# Editing a minibinder against a tautomerase-like protein

The target is the 4-oxalocrotonate tautomerase-like domain-containing protein from Undibacterium.

Target sequence: MPYVQINTIKGMLNTEQKQRLLEKIADALVEIEGGGNPEFKKSVWINIQESEAEGWSMSGLRPSSQQIAQFTAARDARGNKQNEEGAA

Starting binder sequence: DNDDDDAAGGLPFLLIRINVVSDTLPVSVELVAEVIADAGEDPVEVADEALREMLREARREARRRARAEARRARSNGGYRLRLTIRFRAQ

In silico complex, binder last:
């Protein structure tokens, strides 16, 4: 039974992105580990664990909550720009 | 002052840890991947791509290990494979 632990920085993924991530990972496991059998998805457990940015050190990179907020704001603004421009 | 303003460096932001015990992986496998995505990247798509590459590599390696262990048989009560993989978008 595959168990997937995903550790990420708090604020890096919004709720919609987390739901999409859970679906994508389950689908990848079904395809690659489960041989494409959709029943394999019933064997998959996935947990997303979030930790404060200040509690991370990643190969010497220590992010801050402000960096995370700026990073995600840039992503969010790009998505909003697409939605606003879609009618033109 | 515009040299690298849009070239936001990627942040390693996602650590994927998978513990897999299955009939296609005859040993317990622990996979660890650090995923890096730029602000212009969809983090979900980057993670999906990284996961798929990691799983394919791990499956191939686990099968090779299972063959080698079948020749040696058992040893110290078990065998675990640990891989650490880093991915960057693009």
């Amino acid at each position: 039974m595959p168990y997937v632990q995903i550790n990420t920085i708090k604020g890096m993924l919004n709720t919609e992105q987390k739901q999409r991530l859970l679906e994508k990972i389950a689908d990848a496991l079904v395809e690659i580990e489960g041989g494409g059998n959709p029943e394999f998805k019933k064997s998959v457990w996935i947990n997303i664990q979030e930790s404060e940015a200040e509690g991370w050190s990643m190969s010497g990179l220590r992010p801050s909550s402000q960096q995370i907020a700026q990073f995600t704001a840039a992503r969010d603004a790009r998505g909003n720009k697409q939605n606003e421009e879609g009618a033109a | 002052d515009n040299d690298d303003d849009d070239a936001a460096g990627g942040l390693p932001f996602l650590l994927i840890r998978i513990n897999v015990v299955s009939d296609t992986l005859p040993v317990s496998v622990e996979l660890v991947a650090e995923v890096i995505a730029d602000a212009g990247e969809d983090p979900v798509e980057v993670a999906d791509e990284a996961l798929r590459e990691m799983l394919r590599e791990a499956r191939r390696e686990a099968r090779r290990r299972a063959r080698a262990e079948a020749r040696r048989a058992r040893s110290n009560g078990g065998y675990r494979l640990r891989l650490t993989i880093r991915f960057r978008a693009q």

All structures and binding outcomes here are computed predictions, not measurements.

## 1. Mutant F13M+A37F

Both edits sit in binder loops, where F13 rests against target I9 and A37 grazes target F71. Predicted binding is essentially unchanged, so the starting design remains the running best.

F37 reaches target M12 and F71, but M13 finds no lasting partner and binder L55 loses target A28. The hydrophobic gains and losses may simply cancel.

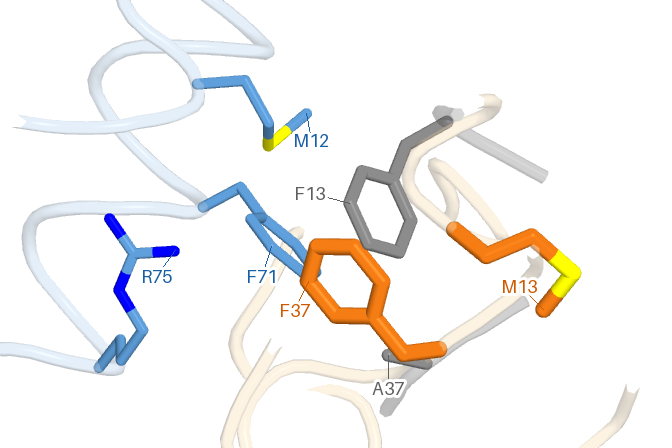
F13M+A37F near target M12, F71 and R75, with the old binder overlaid on the new pose; old side chains are gray, new ones orange and target residues blue. The close-ups each come from a single predicted structure, whose polar contacts are dashed; the text follows the consensus of the predictions, so the two can differ.

## 2. Mutant A39G+E45G+D48E

Binder loop residue A39 lies against target F71. In the binder's helix, E45 forms salt bridges with target R20 and K24, and D48 also touches that lysine. This mutant leaves predicted binding about the same and is not kept.

G39 only brushes the target, G45 loses the bridges, and E48 still meets target K24. Those bridges may be dispensable here, unless the longer E48 compensates.

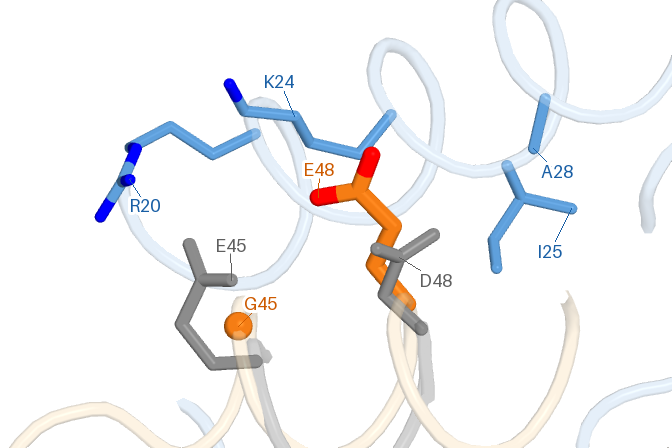
D48E and E45G opposite target R20, K24, I25 and A28.

## 3. Mutant F13I+L14G+R17V

In the binder's loop, F13 contacts target I9 while L14 skims target T8 and L13. On its strand, R17 makes a backbone hydrogen bond with target Q5. The edits are predicted to improve binding greatly, and this becomes the running best.

The strand pairing slides by two residues, so V17 now bonds with target N7. I13 moves onto target Q67 and F71, and binder L15, I16 and I18 gain target I9, L13 and I6, respectively. Valine suits strands, and the flexible G14, itself hardly in contact, may let the loop adjust. The new register probably explains the gain, though no single edit can take credit.

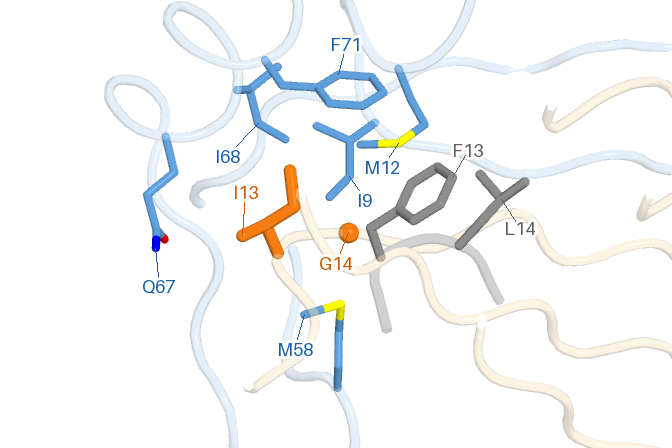
F13I and L14G near target I9, M12, Q67 and F71, with the old binder overlaid on the new pose.

## 4. Mutant L11Y+I13S+I18F

Binder loop residue L11 has no stable partner, I13 touches target Q67 and F71, and strand residue I18 sits against target I6 and I25. Predicted binding is sharply reduced.

F18 keeps the same partners, but Y11 and S13 make only glancing contact, and binder P12, L15 and I16 each lose a contact. A small polar serine probably cannot anchor the loop as isoleucine does, though either aromatic edit could contribute.

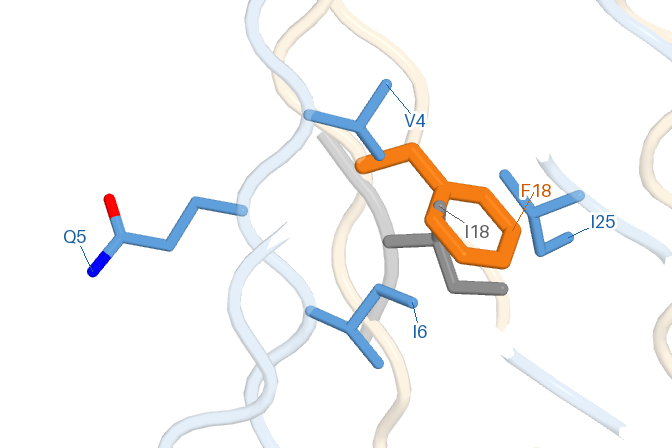
I18F beside target V4, Q5, I6 and I25.

## 5. Mutant I18T+D48E

Binder I18 meets target I6 and I25, and D48 leans on target K24. The pair is predicted to impair binding severely.

E48 gains a salt bridge with target K24. T18 bonds to the backbone of target Q5 but gives up its hydrophobic partners. Since D48E was tolerated in mutant 2, I18T is the likelier cause: the new polar bonds apparently do not repay the lost nonpolar packing.

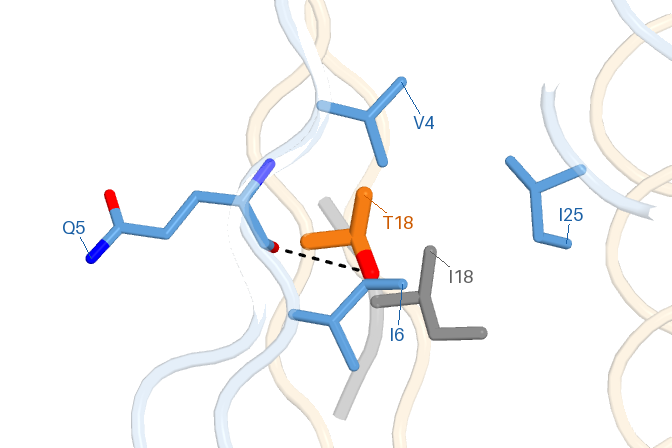
I18T with target V4, Q5, I6 and I25.

## 6. Mutant I16M+Q90D

On the binder's strand, I16 contacts target L13, while the terminal Q90 brushes target Q17, F71, R75 and R78. Predicted binding is much reduced.

M16 turns to target I6, D90 holds no lasting contact, and binder L15 loses target I9. Flexible methionine may brace the strand less well than branched isoleucine, but the terminal edit cannot be ruled out.

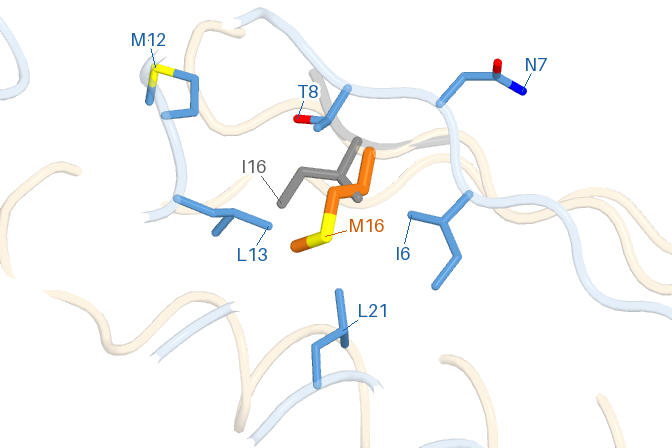
I16M among target I6, T8, L13 and L21.

## 7. Mutant I13G+V17R

Binder I13 rests on target Q67 and F71, and V17 pairs with the backbone of target N7. These edits are predicted to impair binding heavily.

R17 keeps that backbone bond, so restoring arginine does not restore the old register. G13 only skims target I9 and I68. Binder L11 and P12 pick up target F71 and P63, respectively, but seemingly cannot replace the missing isoleucine. Losing valine may also matter.

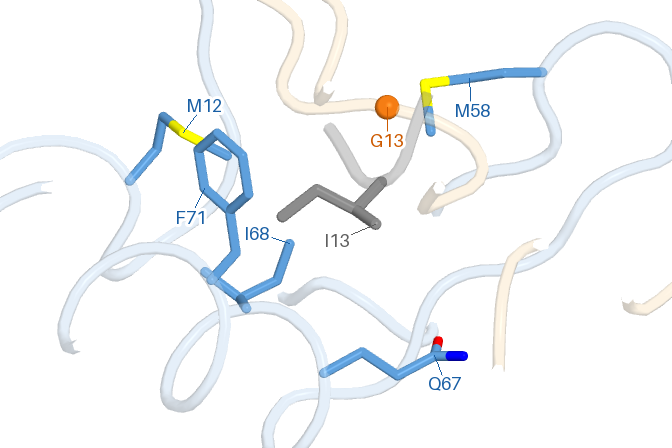
I13G near target M12, M58, Q67, I68 and F71.

## 8. Mutant V21R+L25F

Binder strand residue V21 pairs with the backbone of target Y3, and loop residue L25 touches target E33. Predicted binding is improved, and both edits join the running best.

R21 and F25 keep those same partners. Farther away, binder L11 gains target P63 and I13 gains target I9 and I68, while binder P12 and L15 give up contacts. A better seated loop could be responsible, but the contacts at the edited positions do not explain the gain.

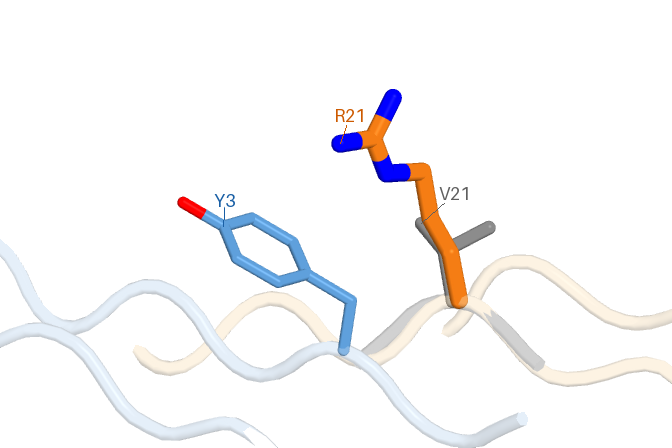
V21R next to target Y3.

## 9. Mutant I18F+L51I

In the new running best, binder I18 lightly touches target V4 and Q5, and helix residue L51 fits against target I25 and A28. A large reduction in predicted binding follows.

F18 reaches target I6 and I25, while I51 loses target A28 and binder L11 and I13 shed contacts. The ring may be too bulky here, which would also fit mutant 4, and isoleucine may suit the helix less well than leucine.

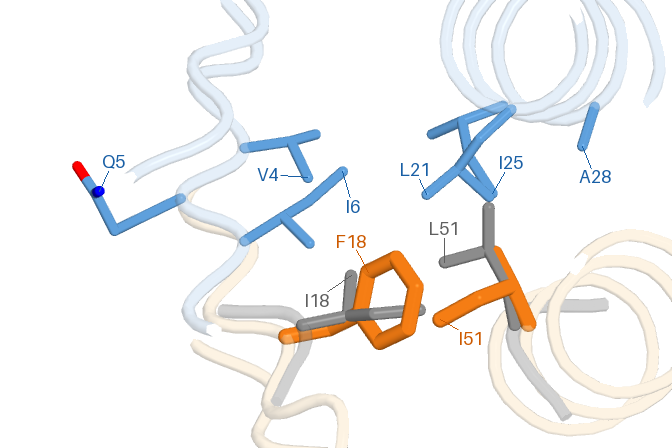
I18F+L51I facing target V4, I6, I25 and A28.

## 10. Mutant L11Y+R21K+R52V

Binder L11 nestles against target M58, L61 and P63, and R21 pairs with target Y3. From the helix, R52 lies across target A28 and I32 and forms a salt bridge with target E31. The combination is predicted to impair binding.

K21 preserves the backbone bond, but Y11 merely grazes the target and V52 retains only target I32. Both the looser loop and the missing bridge are plausible costs.

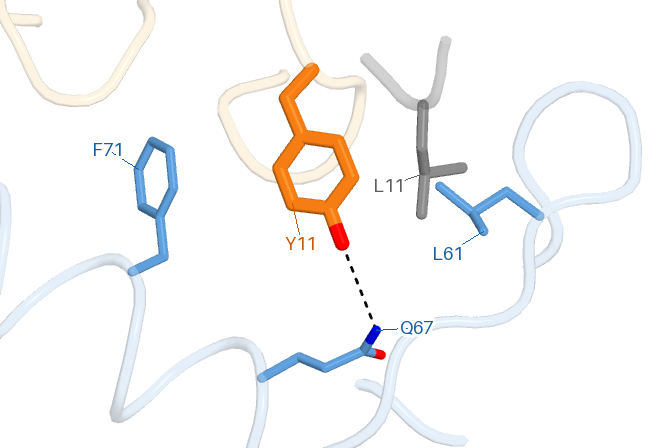
L11Y near target L61, Q67 and F71, with the old binder overlaid on the new pose.

## 11. Mutant V17A+R21A+E45D

Binder V17 and R21 make backbone bonds with target N7 and Y3, and E45 bridges to target R20 and K24. Predicted binding is greatly reduced.

All of those interactions survive, although binder L51 loses target A28, so the contacts explain little. Alanine favors strands less than valine, and aspartate favors helices less than glutamate, which might destabilize the binding shape.

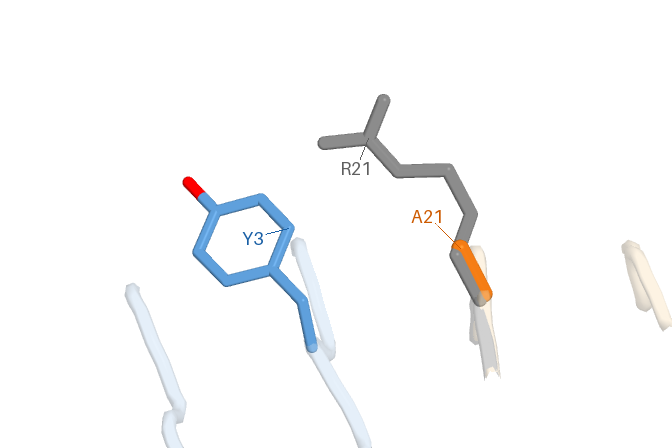
R21A alongside target Y3.

## 12. Mutant S22N+E45W+D48Q

Binder strand residue S22 touches target P2 and hydrogen-bonds to target E33. E45 pairs with target R20 and K24, and D48 also contacts that lysine. With these edits, predicted binding is reduced.

N22 keeps its hydrogen bond but loses target P2, W45 finds no stable partner, and Q48 adds a bond to the backbone of target K24. Mutant 2 tolerated losing the E45 bridges, so the cost may instead come from S22N, the tryptophan's bulk, or removing both acids together.

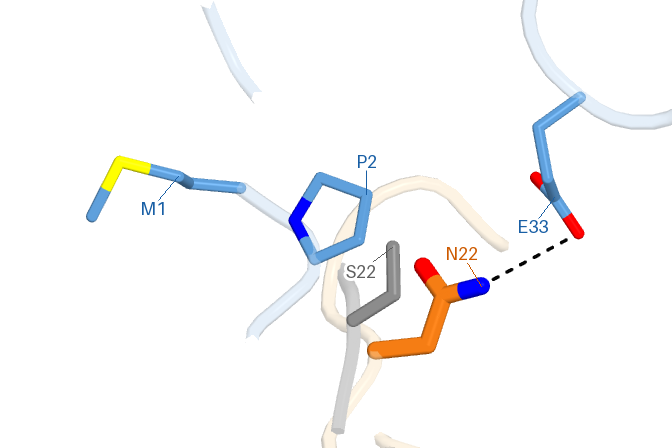
S22N beside target M1, P2 and E33.

## 13. Mutant D42W+R52L

Binder loop residue D42 forms a salt bridge with target R20, and R52 forms one with target E31 while covering target A28 and I32. The edits are predicted to impair binding drastically.

The mutant cannot be placed reliably on the target, so its contacts are unknown. The charge pairs may help align the binder's helix.

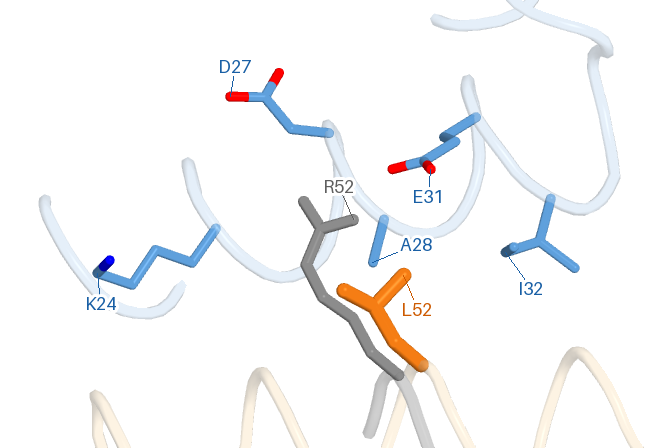
R52L opposite target A28, E31 and I32.

## 14. Mutant V17M+D23K+A47R

Binder V17 pairs with target N7, loop residue D23 skims target M1, and helix residue A47 just reaches target L21. Predicted binding is steeply reduced.

No trustworthy pose emerges, so any explanation is tentative. A long, charged arginine may fit poorly beside the hydrophobic target L21, but either other edit could share the blame.

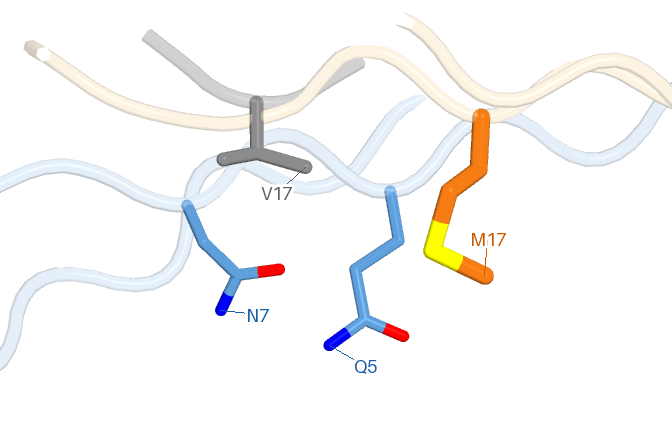
V17M near target Q5 and N7, with the mutant overlaid on the earlier design's pose.

## 15. Mutant D23M+A39E

In the binder's loops, D23 makes faint contact with target M1, and A39 sits on target F71. This pair is predicted to impair binding substantially.

M23 has no consistent partner, and E39 contacts target A74 instead of F71. Binder I13, I16 and T24 also lose contacts. Glutamate probably suits the aromatic surface poorly, and D23 may support the loop's shape.

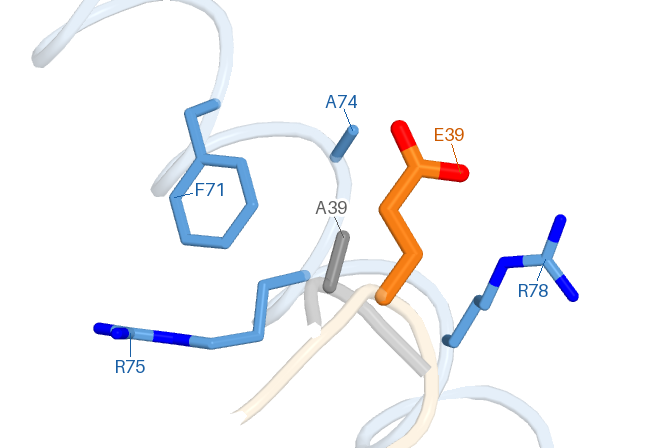
A39E among target F71, A74, R75 and R78.

## 16. Mutant I18N+F25K

Binder I18 brushes target V4 and Q5, while F25 lies against target E33. Predicted binding is reduced by a wide margin.

The pose shifts, and binder I13 loses target I9 and I68. N18 makes only light contact, and K25 forms no lasting pair with target E33 despite the opposite charge. As in mutant 5, a polar residue at 18 may be mismatched to its hydrophobic surroundings.

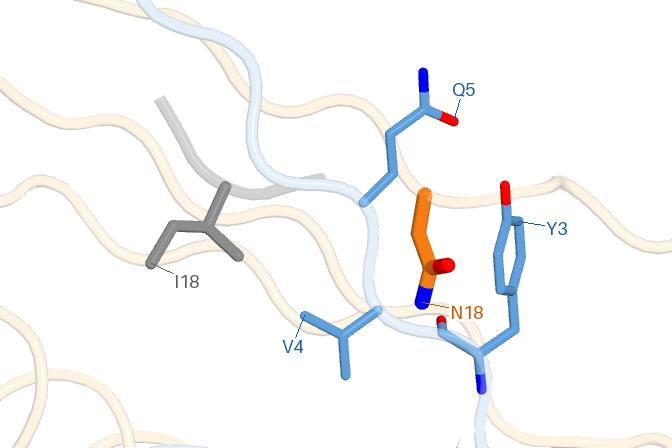
I18N near target Y3, V4 and Q5, with the old binder overlaid on the new pose.

## 17. Mutant D23M+E45D

Binder D23 grazes target M1, and E45 bridges to target R20 and K24. Together the edits are predicted to impair binding strongly.

D45 keeps the bridges, M23 skims target E33, and binder I13 loses target I9. These modest changes hardly explain the result. Each edit also appears in another large loss (mutants 11 and 15), but neither is tested alone.

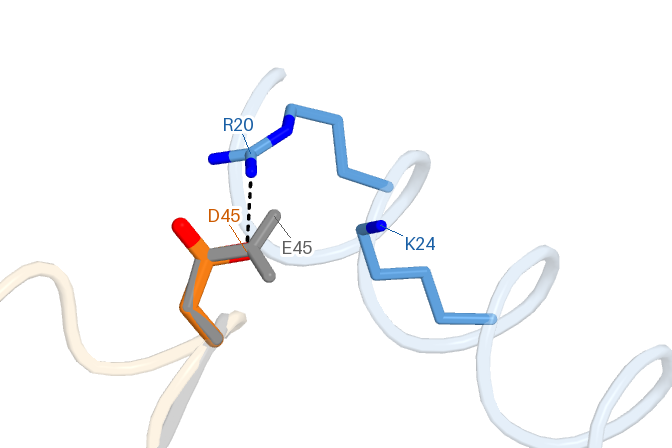
E45D facing target R20 and K24.

## 18. Mutant V17T+D38P

Binder V17 bonds to the backbone of target N7, and loop residue D38 lightly touches target F71. Predicted binding is reduced.

T17 keeps the bond and P38 has no stable contact, while binder I13 loses target I9 and L15 loses target W56 and M58. Threonine's polarity or proline's rigidity may disturb that hydrophobic packing.

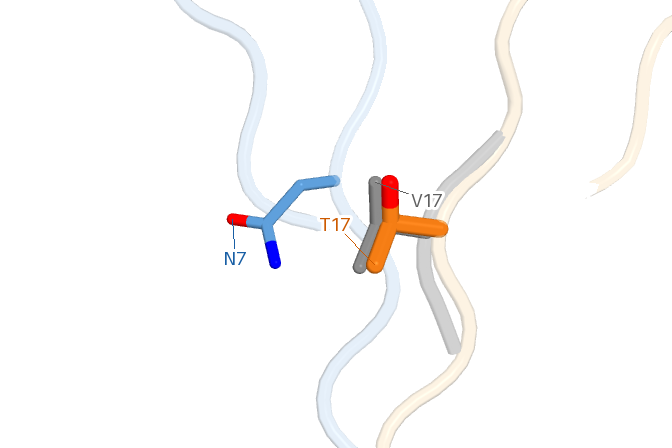
V17T beside target N7.

## What this target wants from a binder

The best design overall is mutant 8, which carries F13I+L14G+R17V+V21R+L25F and is predicted to bind far better than the start, with a confidently modelled interface.

Final sequence: DNDDDDAAGGLPIGLIVINVRSDTFPVSVELVAEVIADAGEDPVEVADEALREMLREARREARRRARAEARRARSNGGYRLRLTIRFRAQ

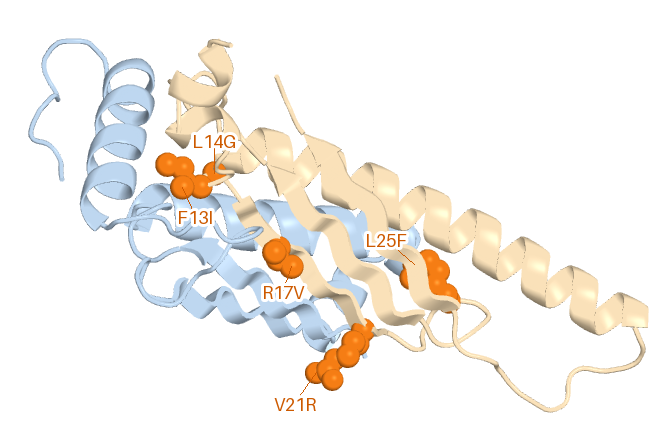
The whole final complex, with the target pale blue, the binder pale orange and side chains that differ from the start as orange spheres.

The predictions favor a binder strand that extends the target's sheet, with binder V17, N19 and R21 pairing with target N7, Q5 and Y3. Branched hydrophobic residues at binder positions 16 to 18 fare best. Ahead of them, aliphatic side chains are favored: L11 on target M58, L61 and P63, I13 on target I9, M12, I68 and F71, and L15 on target W56 and M58. At the strand's other end, the small polar S22 and T24 hydrogen-bond to target E33, with binder F25 alongside.

On the binder's helix, the favored pattern is a nonpolar face edged with complementary charges. L51 and L55 cover target I25, A28, L29 and I32, while D42 in the preceding loop pairs with target R20 and R52 with target E31. The small binder A39 fits against target F71.

The predictions disfavor glycine or serine at binder position 13, tyrosine at 11, aromatic or polar residues at 18, and aliphatic replacements for R52. Mutants that replace D23 or shorten E45 to aspartate also fare badly. Every mutant combines edits, so these preferences remain inferences about individual positions.